# A nanobody against a PEP-utilising enzyme mobile domain-containing protein

The target is a PEP-utilising enzyme mobile domain-containing protein from an Acidimicrobiaceae bacterium.

Target sequence: MEKIGTGQKTYDYKIIRGLWKRLEGPEDVLDLMDTGTDGVIAVIRDAGATFLSPIFDDLSGVICTEGTIRSHIGIVSREFQIPGLIAAEFSHEPENGTAIILDGTETTGSIYLAD

Starting nanobody, numbered sequentially along the chain: QVQLQESGGGLVQAGGSLTLSCAVSGLTSSLVVMGWFRQAPGKEREFVAAIIPVSGSTYYTDSVKGRFTISRDNAKNTVFLQMNSLKPEDTAVYYCAAARNLRNVEISDLGAYDYWGQGTQVTVSS

In silico complex, binder last:
Amino acid sequence: MEKIGTGQKTYDYKIIRGLWKRLEGPEDVLDLMDTGTDGVIAVIRDAGATFLSPIFDDLSGVICTEGTIRSHIGIVSREFQIPGLIAAEFSHEPENGTAIILDGTETTGSIYLAD
Amino acid sequence: QVQLQESGGGLVQAGGSLTLSCAVSGLTSSLVVMGWFRQAPGKEREFVAAIIPVSGSTYYTDSVKGRFTISRDNAKNTVFLQMNSLKPEDTAVYYCAAARNLRNVEISDLGAYDYWGQGTQVTVSS
């Protein structure tokens, strides 16, 4: 399986599988609520964003490309025990709906394509 | 659905070796961890070893470290447990197990595993 990225774990989660879903703001969250949150790993830019609040505890995971583990997403990730990866860097961004794995079993958090 | 089928159990003398196999079929791309548990008569099922397919990382219970090796054949969706230097206390039914997610539970936790094989008997005579 292909490793596509790394980042800082929000807590010591182990390993989960989910669907990559880039969300840009509240409208995307509303659309997702219509289609379903099952198995979704939300991908956003800003770890300080709050627009995930209506669905956060239903997500399988969250990836933020900016911010710190002390940001809002980091706090709620630990509170709800939803795996999170902050300051994530990836070699390429897969299409929405792509199956990925968040692996937190090492010191650094990793993103794999699950194909 | 995922199906697990163990093979390779049997009777072996102390100090001997066995290789257990677990054939994994169905939607195998959904699995994030695969492992082995064992249950001796009158005892609870206990963790033996696990492997993370994407990273190749392996985990072992202390009593088998250095003697047992878990591995995976990616092409055939088969998980192996190489058991060397077997002792009478290794006598048990060995179960293959797999999980779709291991979010907040330990790899050694029985409750983490969604799929189980039927088991294969290993008997180590003195």

Every structure and effect described here is a computed prediction, and none rests on a binding measurement.

## Step 1: S57K

Ser57, in the binder's CDR2, forms a hydrogen bond with Glu106 in a target loop. The binder bearing S57K is predicted to engage the target more tightly than the starting design, and it becomes the current lead.

Lys57 lies against target Glu106, forms a salt bridge with it and donates a hydrogen bond to the backbone of neighbouring Thr105. The gain probably comes from combining reach with a charge complementary to the glutamate.

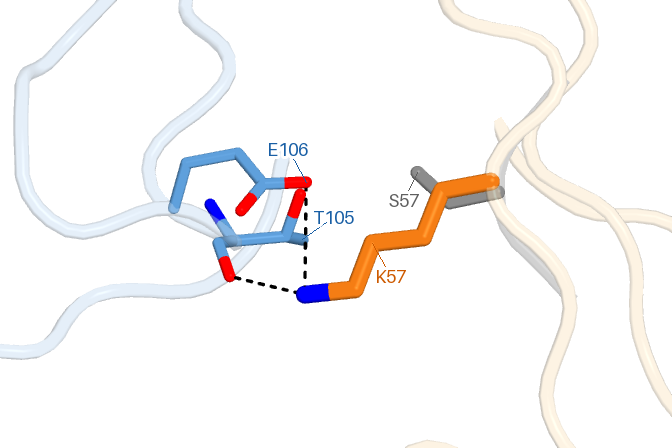
S57K beside target Thr105 and Glu106, with the old side chain in gray, the new one in orange and target residues in blue. These views use one predicted model apiece and draw its polar contacts as dashes; the text follows the consensus of the predictions, so the two can differ.

## Step 2: R103W

Arg103, in CDR3, pairs its backbone with that of target Lys14, rests against Ile16 and Pro83, and hydrogen-bonds to the backbone of Gln81. With R103W, affinity for the target will probably decrease, so the current lead stands.

Tryptophan preserves the backbone pairing and the packing, and also reaches target Ser60, but the bond to Gln81 disappears. The extra surface apparently cannot replace a flexible, positively charged donor.

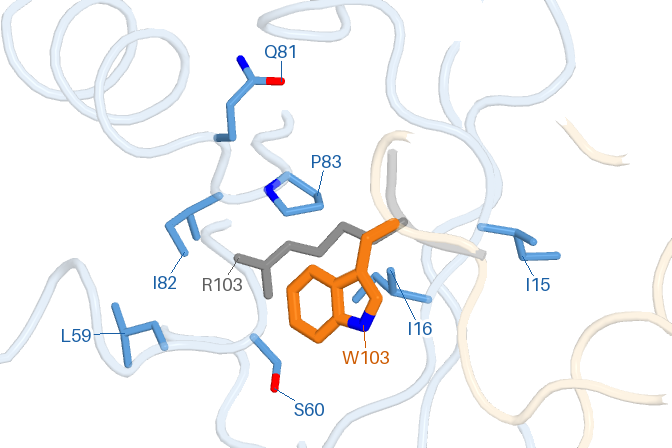
R103W among target Ile16, Ser60, Gln81 and Pro83.

## Step 3: V105L

Val105, in CDR3, only grazes target Lys14. As for V105L, the modelled binder holds the target about as well as the current lead does, and the mutation is not retained.

Leucine is just as marginal a neighbour of Lys14. A slightly larger hydrophobic side chain seems to find nothing more to bury here.

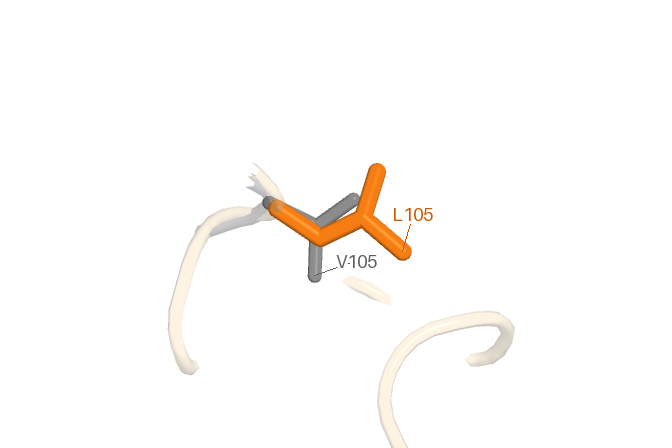
V105L, with no target residue near enough to be drawn.

## Step 4: Y59F and R103H

Tyr59 of CDR2 lies at the fringe of target Thr105, while Arg103 contacts target Lys14, Ile16, Gln81 and Pro83. Through Y59F and R103H the binder's predicted affinity falls steeply, and both are discarded.

Phe59 now packs against Thr105. His103 keeps the other contacts of arginine but misses the Gln81 backbone, and binder Ser29 loses a backbone hydrogen bond to target Arg17. The missing Gln81 bond echoes the tryptophan result, although Y59F may share responsibility.

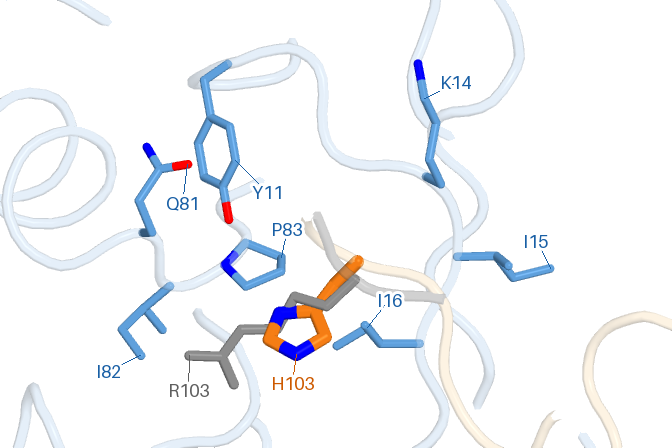
R103H with target Lys14, Ile16, Gln81 and Pro83.

## Step 5: S30Q and K57Q

Ser30 of CDR1 rests against target Arg17, and Lys57 engages target Thr105 and Glu106. When it comes to S30Q with K57Q, computed binding gets worse, and the current lead is kept.

Each glutamine makes only glancing contact, Gln30 with Arg17 and Gln57 with Glu106. A neutral amide cannot form the salt bridge that accompanied the gain in step 1, which is a plausible cause, though the weakened CDR1 contact may also count.

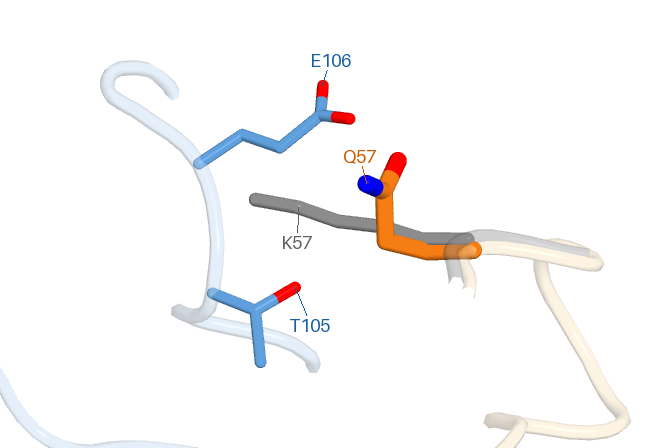
K57Q beside target Thr105 and Glu106.

## Step 6: A99P and V105G

Both positions belong to CDR3, where Ala99 has no lasting contact with the target and Val105 skims target Lys14. Following A99P and V105G, predicted binding is enhanced, and the variant becomes the current lead.

Neither new residue adds a contact. Elsewhere, binder Val32 gains packing against target Ile16, while Ser29 loses its backbone bond to Arg17. Proline restricts a backbone and glycine permits unusual turns, so the pair may favor a better-fitting loop shape, but the contacts do not establish this or show which mutation matters.

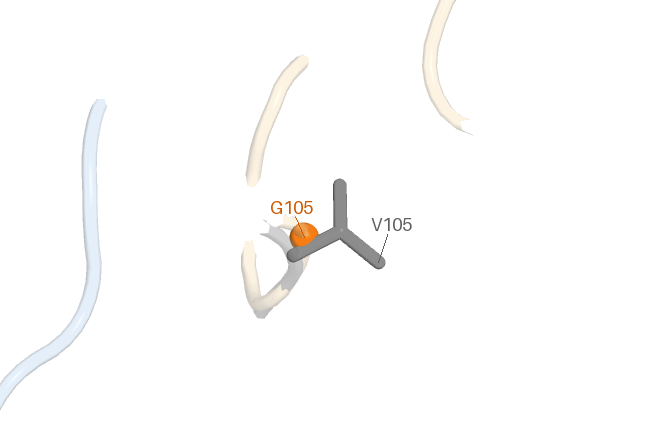
V105G, with no target residue within drawing range.

## Step 7: S55E and R103I

Ser55 of CDR2 sits just within reach of target Asp103 and Tyr112, and the binder's Arg103 spans target Lys14, Ile16, Gln81 and Pro83. The binder bearing S55E and R103I is expected to engage the target far less tightly than the current lead, and it is dropped.

Glu55 packs and hydrogen-bonds with Tyr112, but brings a negative charge close to Asp103. Ile103 has no side-chain donor for Gln81. Binder Lys57 gains a bond to Thr105, yet Val32, Lys57 and Leu102 each lose some packing. Charge repulsion and the lost Gln81 bond could both contribute.

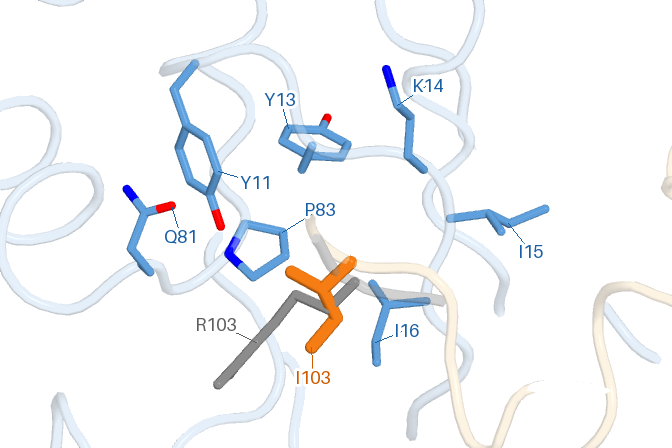
R103I with target Lys14, Ile16, Gln81 and Pro83.

## Step 8: S30R and G105D

In the current lead, Ser30 touches target Met1 and hydrogen-bonds to the backbone of Ala114, partly through its own backbone. Gly105 hardly meets target Lys14. With S30R and G105D, affinity will probably decrease sharply, so neither goes forward.

Arg30 forms a salt bridge with target Asp115 but gives up the serine's contacts, and binder Val32 loses its packing against Ile16. Asp105 stays peripheral to Lys14 despite their opposite charges. The new salt bridge may be a poor exchange for close backbone bonding, and replacing glycine may also disturb CDR3.

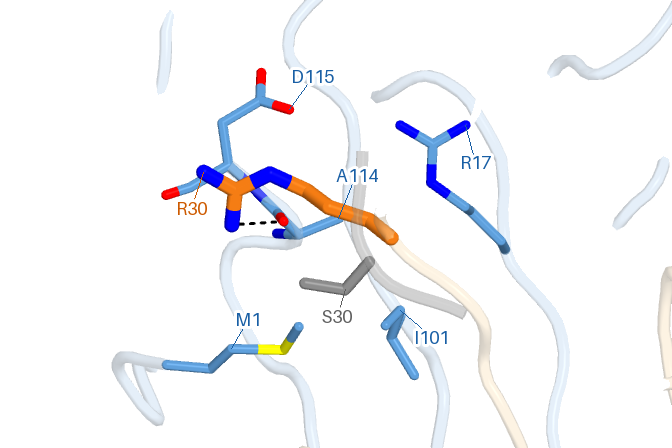
S30R among target Met1, Arg17, Ala114 and Asp115.

## Step 9: T28P and S29G

In CDR1, Thr28 makes no persistent target contact, and Ser29 hydrogen-bonds to target Arg17. As for T28P with S29G, the model has this binder holding the target more tightly, and it takes over as the current lead.

The backbone of Pro28 now accepts a hydrogen bond from Arg17, and binder Leu27 packs against the same arginine. Gly29 only brushes target Arg17, Ala114 and Asp115. The proline–glycine pair probably reshapes the loop around Arg17, although the two contributions cannot be separated.

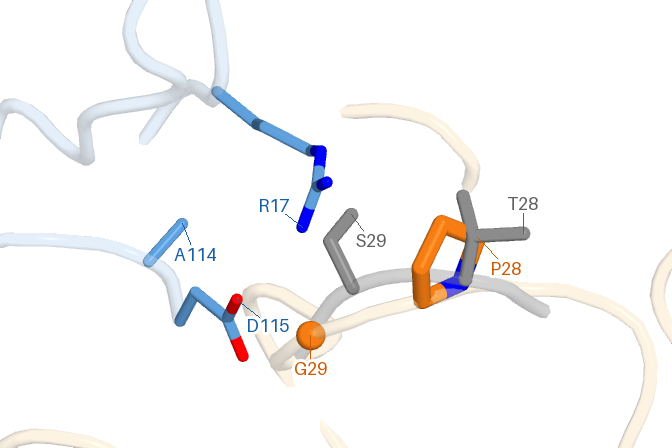
T28P and S29G near target Arg17, Ala114 and Asp115.

## Step 10: S30G and K57R

Ser30 now makes backbone hydrogen bonds with target Arg17 and Ala114, while Lys57 holds target Thr105 and Glu106. Through S30G and K57R the computed affinity falls substantially, leaving the current lead in place.

Gly30 loses both bonds and barely reaches Arg17. Arg57 retains the salt bridge and the Thr105 bond but no longer packs against Glu106, and binder Ile52 loses its packing against target Ile15. A second consecutive glycine may leave CDR1 too flexible, though arginine's altered fit could matter too.

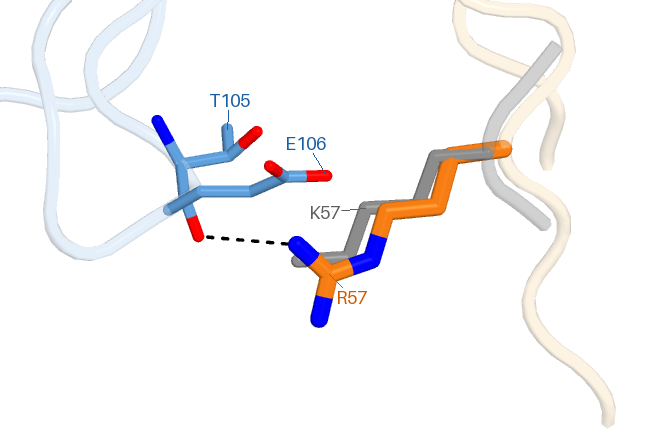
K57R beside target Thr105 and Glu106.

## Step 11: K57L and L102I

Lys57 supplies the salt bridge to target Glu106. Leu102, in CDR3, lies against target Lys14 and Ile15 and pairs backbone to backbone with Ile15, a strand residue. When it comes to K57L with L102I, predicted binding gets much worse, and the pair is set aside.

No reliable bound arrangement emerges, so explanations are tentative. Leucine at 57 cannot form a salt bridge, and isoleucine, which branches next to the backbone, might crowd the pairing at 102.

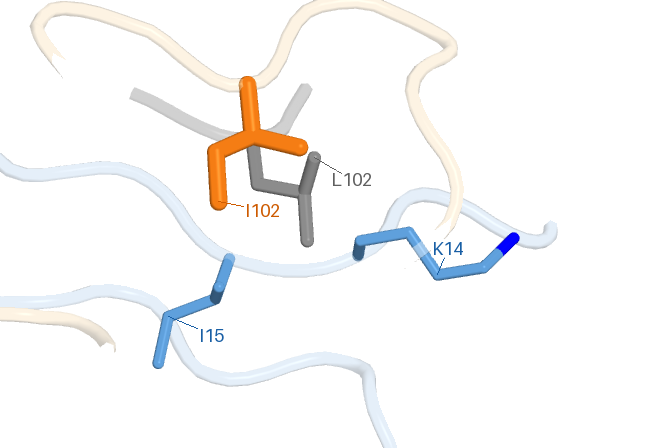
L102I near target Lys14 and Ile15, with the variant laid onto the earlier design's pose.

## Step 12: V32W and V33W

Val32 of CDR1 nestles against target Ile15, Ile16, Arg17 and Ile101, while Val33 only skirts Ile15. Following V32W and V33W, modelled binding is greatly reduced, and both valines stay.

The variant cannot be placed on the target with confidence. Val32 already fits a largely hydrophobic patch of strand residues, and two adjacent indole rings probably demand more room than the interface or the binder's own fold allows.

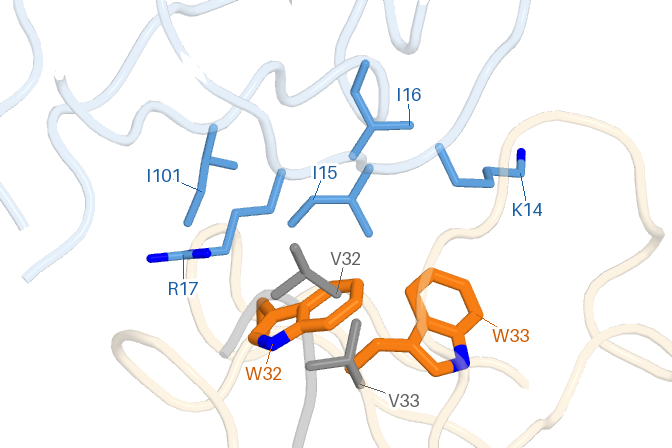
V32W and V33W by target Ile15, Ile16, Arg17 and Ile101.

## Step 13: S55M and N104S

Ser55 lightly contacts target Asp103 and Tyr112, and Asn104 of CDR3 hydrogen-bonds to target Tyr11. The binder bearing S55M and N104S is predicted to engage the target much less tightly than the current lead, which is retained.

The bound position is again uncertain. Methionine may be too large for position 55, and serine may be too short to reach Tyr11, but there are no dependable contacts to test either idea.

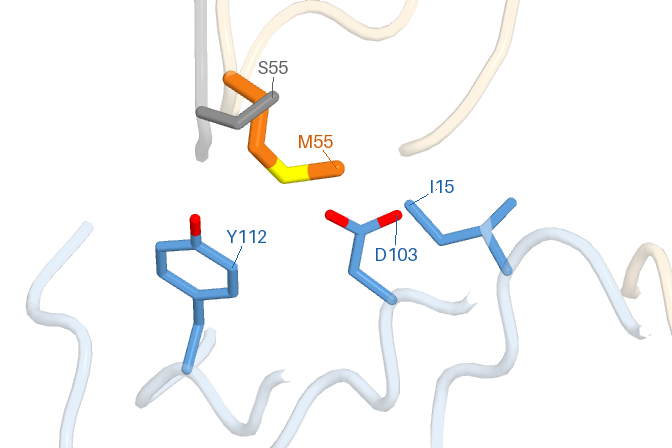
S55M near target Ile15, Asp103 and Tyr112.

## Step 14: R103K and N104D

Arg103 bonds to the backbones of target Lys14 and Gln81 and packs against Ile16 and Pro83, while Asn104 bonds to target Tyr11. With R103K and N104D, affinity will probably stay about where it is, and the current lead does not change.

Lys103 reproduces all of these arginine contacts, including the Gln81 bond that tryptophan, histidine and isoleucine lack. This supports the inference that the site suits a long, positively charged donor. Asp104 loses Tyr11 and only grazes Lys14 and Gln81, so the Tyr11 bond appears dispensable, unless the two mutations offset each other.

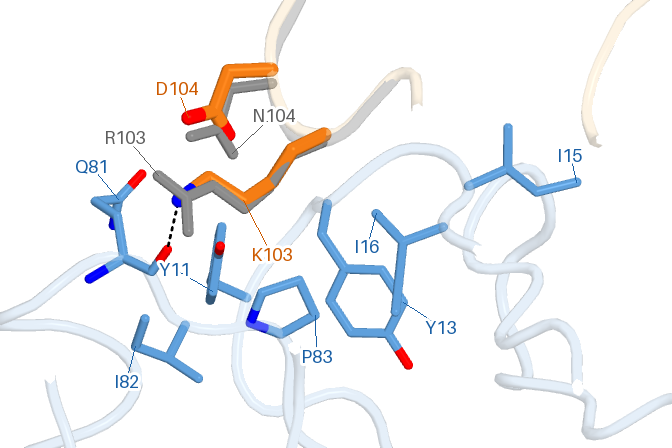
R103K and N104D with target Tyr11, Ile16, Gln81 and Pro83.

## Step 15: L31F and P53V

Leu31 of CDR1 makes slight contact with target Ile101, as Pro53 of CDR2 does with target Met1. As for L31F with P53V, the binder is expected to hold the target far more loosely, and neither mutation is kept.

Phe31 has no stable target contact, and Val53 remains marginal to Met1. The clearer losses lie elsewhere, as binder Leu27 ceases to pack against Arg17 and Val32 against Ile16. One or both original residues may therefore support the loop shapes that position their neighbours.

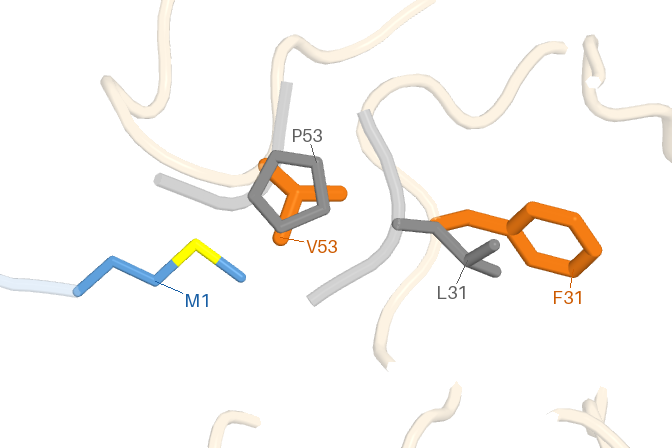
L31F and P53V, with target Met1.

## Step 16: I52T and S55N

Ile52 of CDR2 packs against target Ile15 and Thr105, and Ser55 borders target Asp103 and Tyr112. Through I52T and S55N the predicted affinity falls heavily, and the variant is abandoned.

The model gives no trustworthy complex. A smaller, more polar threonine would plausibly cover Ile15 less well. Every larger residue tried at 55 also accompanies a large loss, although always alongside another mutation.

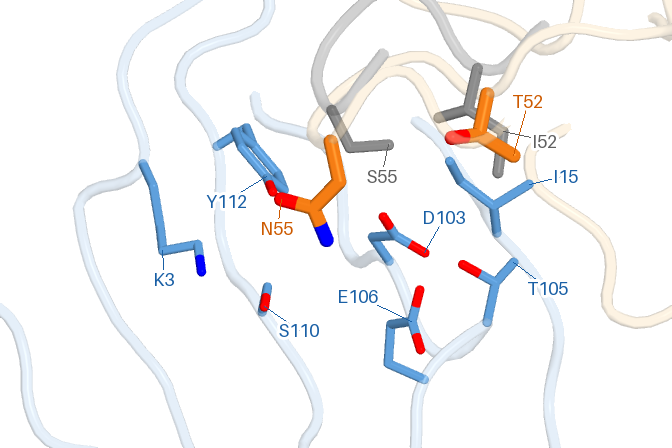
I52T and S55N laid onto the earlier design's pose, near target Ile15, Asp103, Thr105 and Tyr112.

## Step 17: S30T and L102F

Ser30 makes backbone bonds to target Arg17 and Ala114, and Leu102 packs against target Lys14 and Ile15 while pairing with the Ile15 backbone. When it comes to S30T with L102F, computed binding gets far worse, so the current lead remains.

Phe102 keeps the leucine's contacts. Thr30 trades its hydrogen bonds for packing against target Met1 and Ile101. Binder Leu27 also loses its packing against Arg17, and the binder's own Glu106 loses a salt bridge to target Lys14. These changes suggest a displaced CDR1, though the phenylalanine may disturb CDR3 as well.

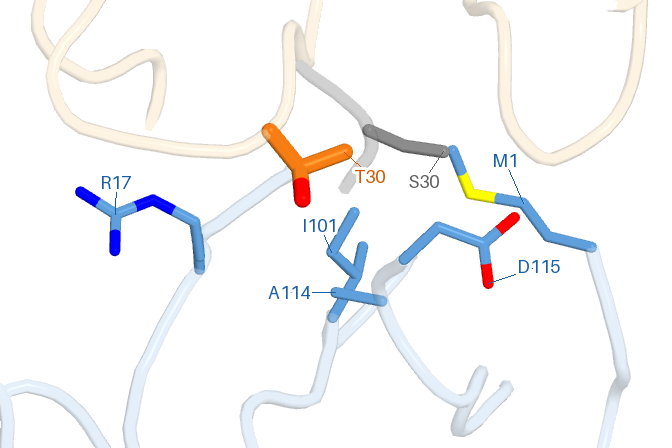
S30T among target Met1, Arg17, Ile101, Ala114 and Asp115.

## The resulting design

The best design is the lead from step 9, carrying T28P, S29G, S57K, A99P and V105G. It is predicted to bind far better than the starting nanobody, and its interface is modelled with confidence.

Final sequence: QVQLQESGGGLVQAGGSLTLSCAVSGLPGSLVVMGWFRQAPGKEREFVAAIIPVSGKTYYTDSVKGRFTISRDNAKNTVFLQMNSLKPEDTAVYYCAAPRNLRNGEISDLGAYDYWGQGTQVTVSS

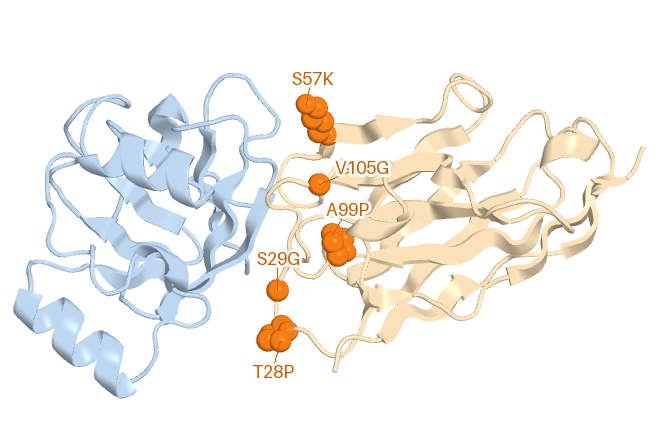
The whole final complex, with the target in pale blue, the binder in pale orange and side chains that differ from the start as orange spheres.

## What this target wants from a binder

The predictions favor a binder that grips the target from Lys14 to Arg17 with both backbone hydrogen bonds and aliphatic packing. Binder Leu102 and Arg103 pair with the backbone of this stretch, and Asn101 bonds to it at Arg17. Compact hydrophobic side chains at Val32, Ile52 and Leu102 cover target Ile15, while Val54 lies against target Met1, Ile101 and Tyr112.

Charge is favored where it has a well-placed partner. Lysine at binder position 57 complements target Glu106 and is the only gain traced to a single mutation. Position 103 suits arginine or lysine, both of which reach the target's Gln81 backbone. The binder's Glu106 pairs with target Lys14.

Loop shape appears to matter too. The favored design combines Pro28 and Gly29 around target Arg17, keeps Ser30 bonded to Arg17 and Ala114, and carries Pro99 with Gly105 in CDR3.

The predictions argue against aromatic or aliphatic replacements at binder position 103. With less certainty, because the mutations come in pairs, they also disfavor replacing Ser30, Lys57 or Leu102, putting bulky rings at 32 and 33, disturbing Leu31, Ile52 or Pro53, and enlarging Ser55, particularly with an acid beside target Asp103. A new contact seems to be worth little when it costs an established hydrogen bond.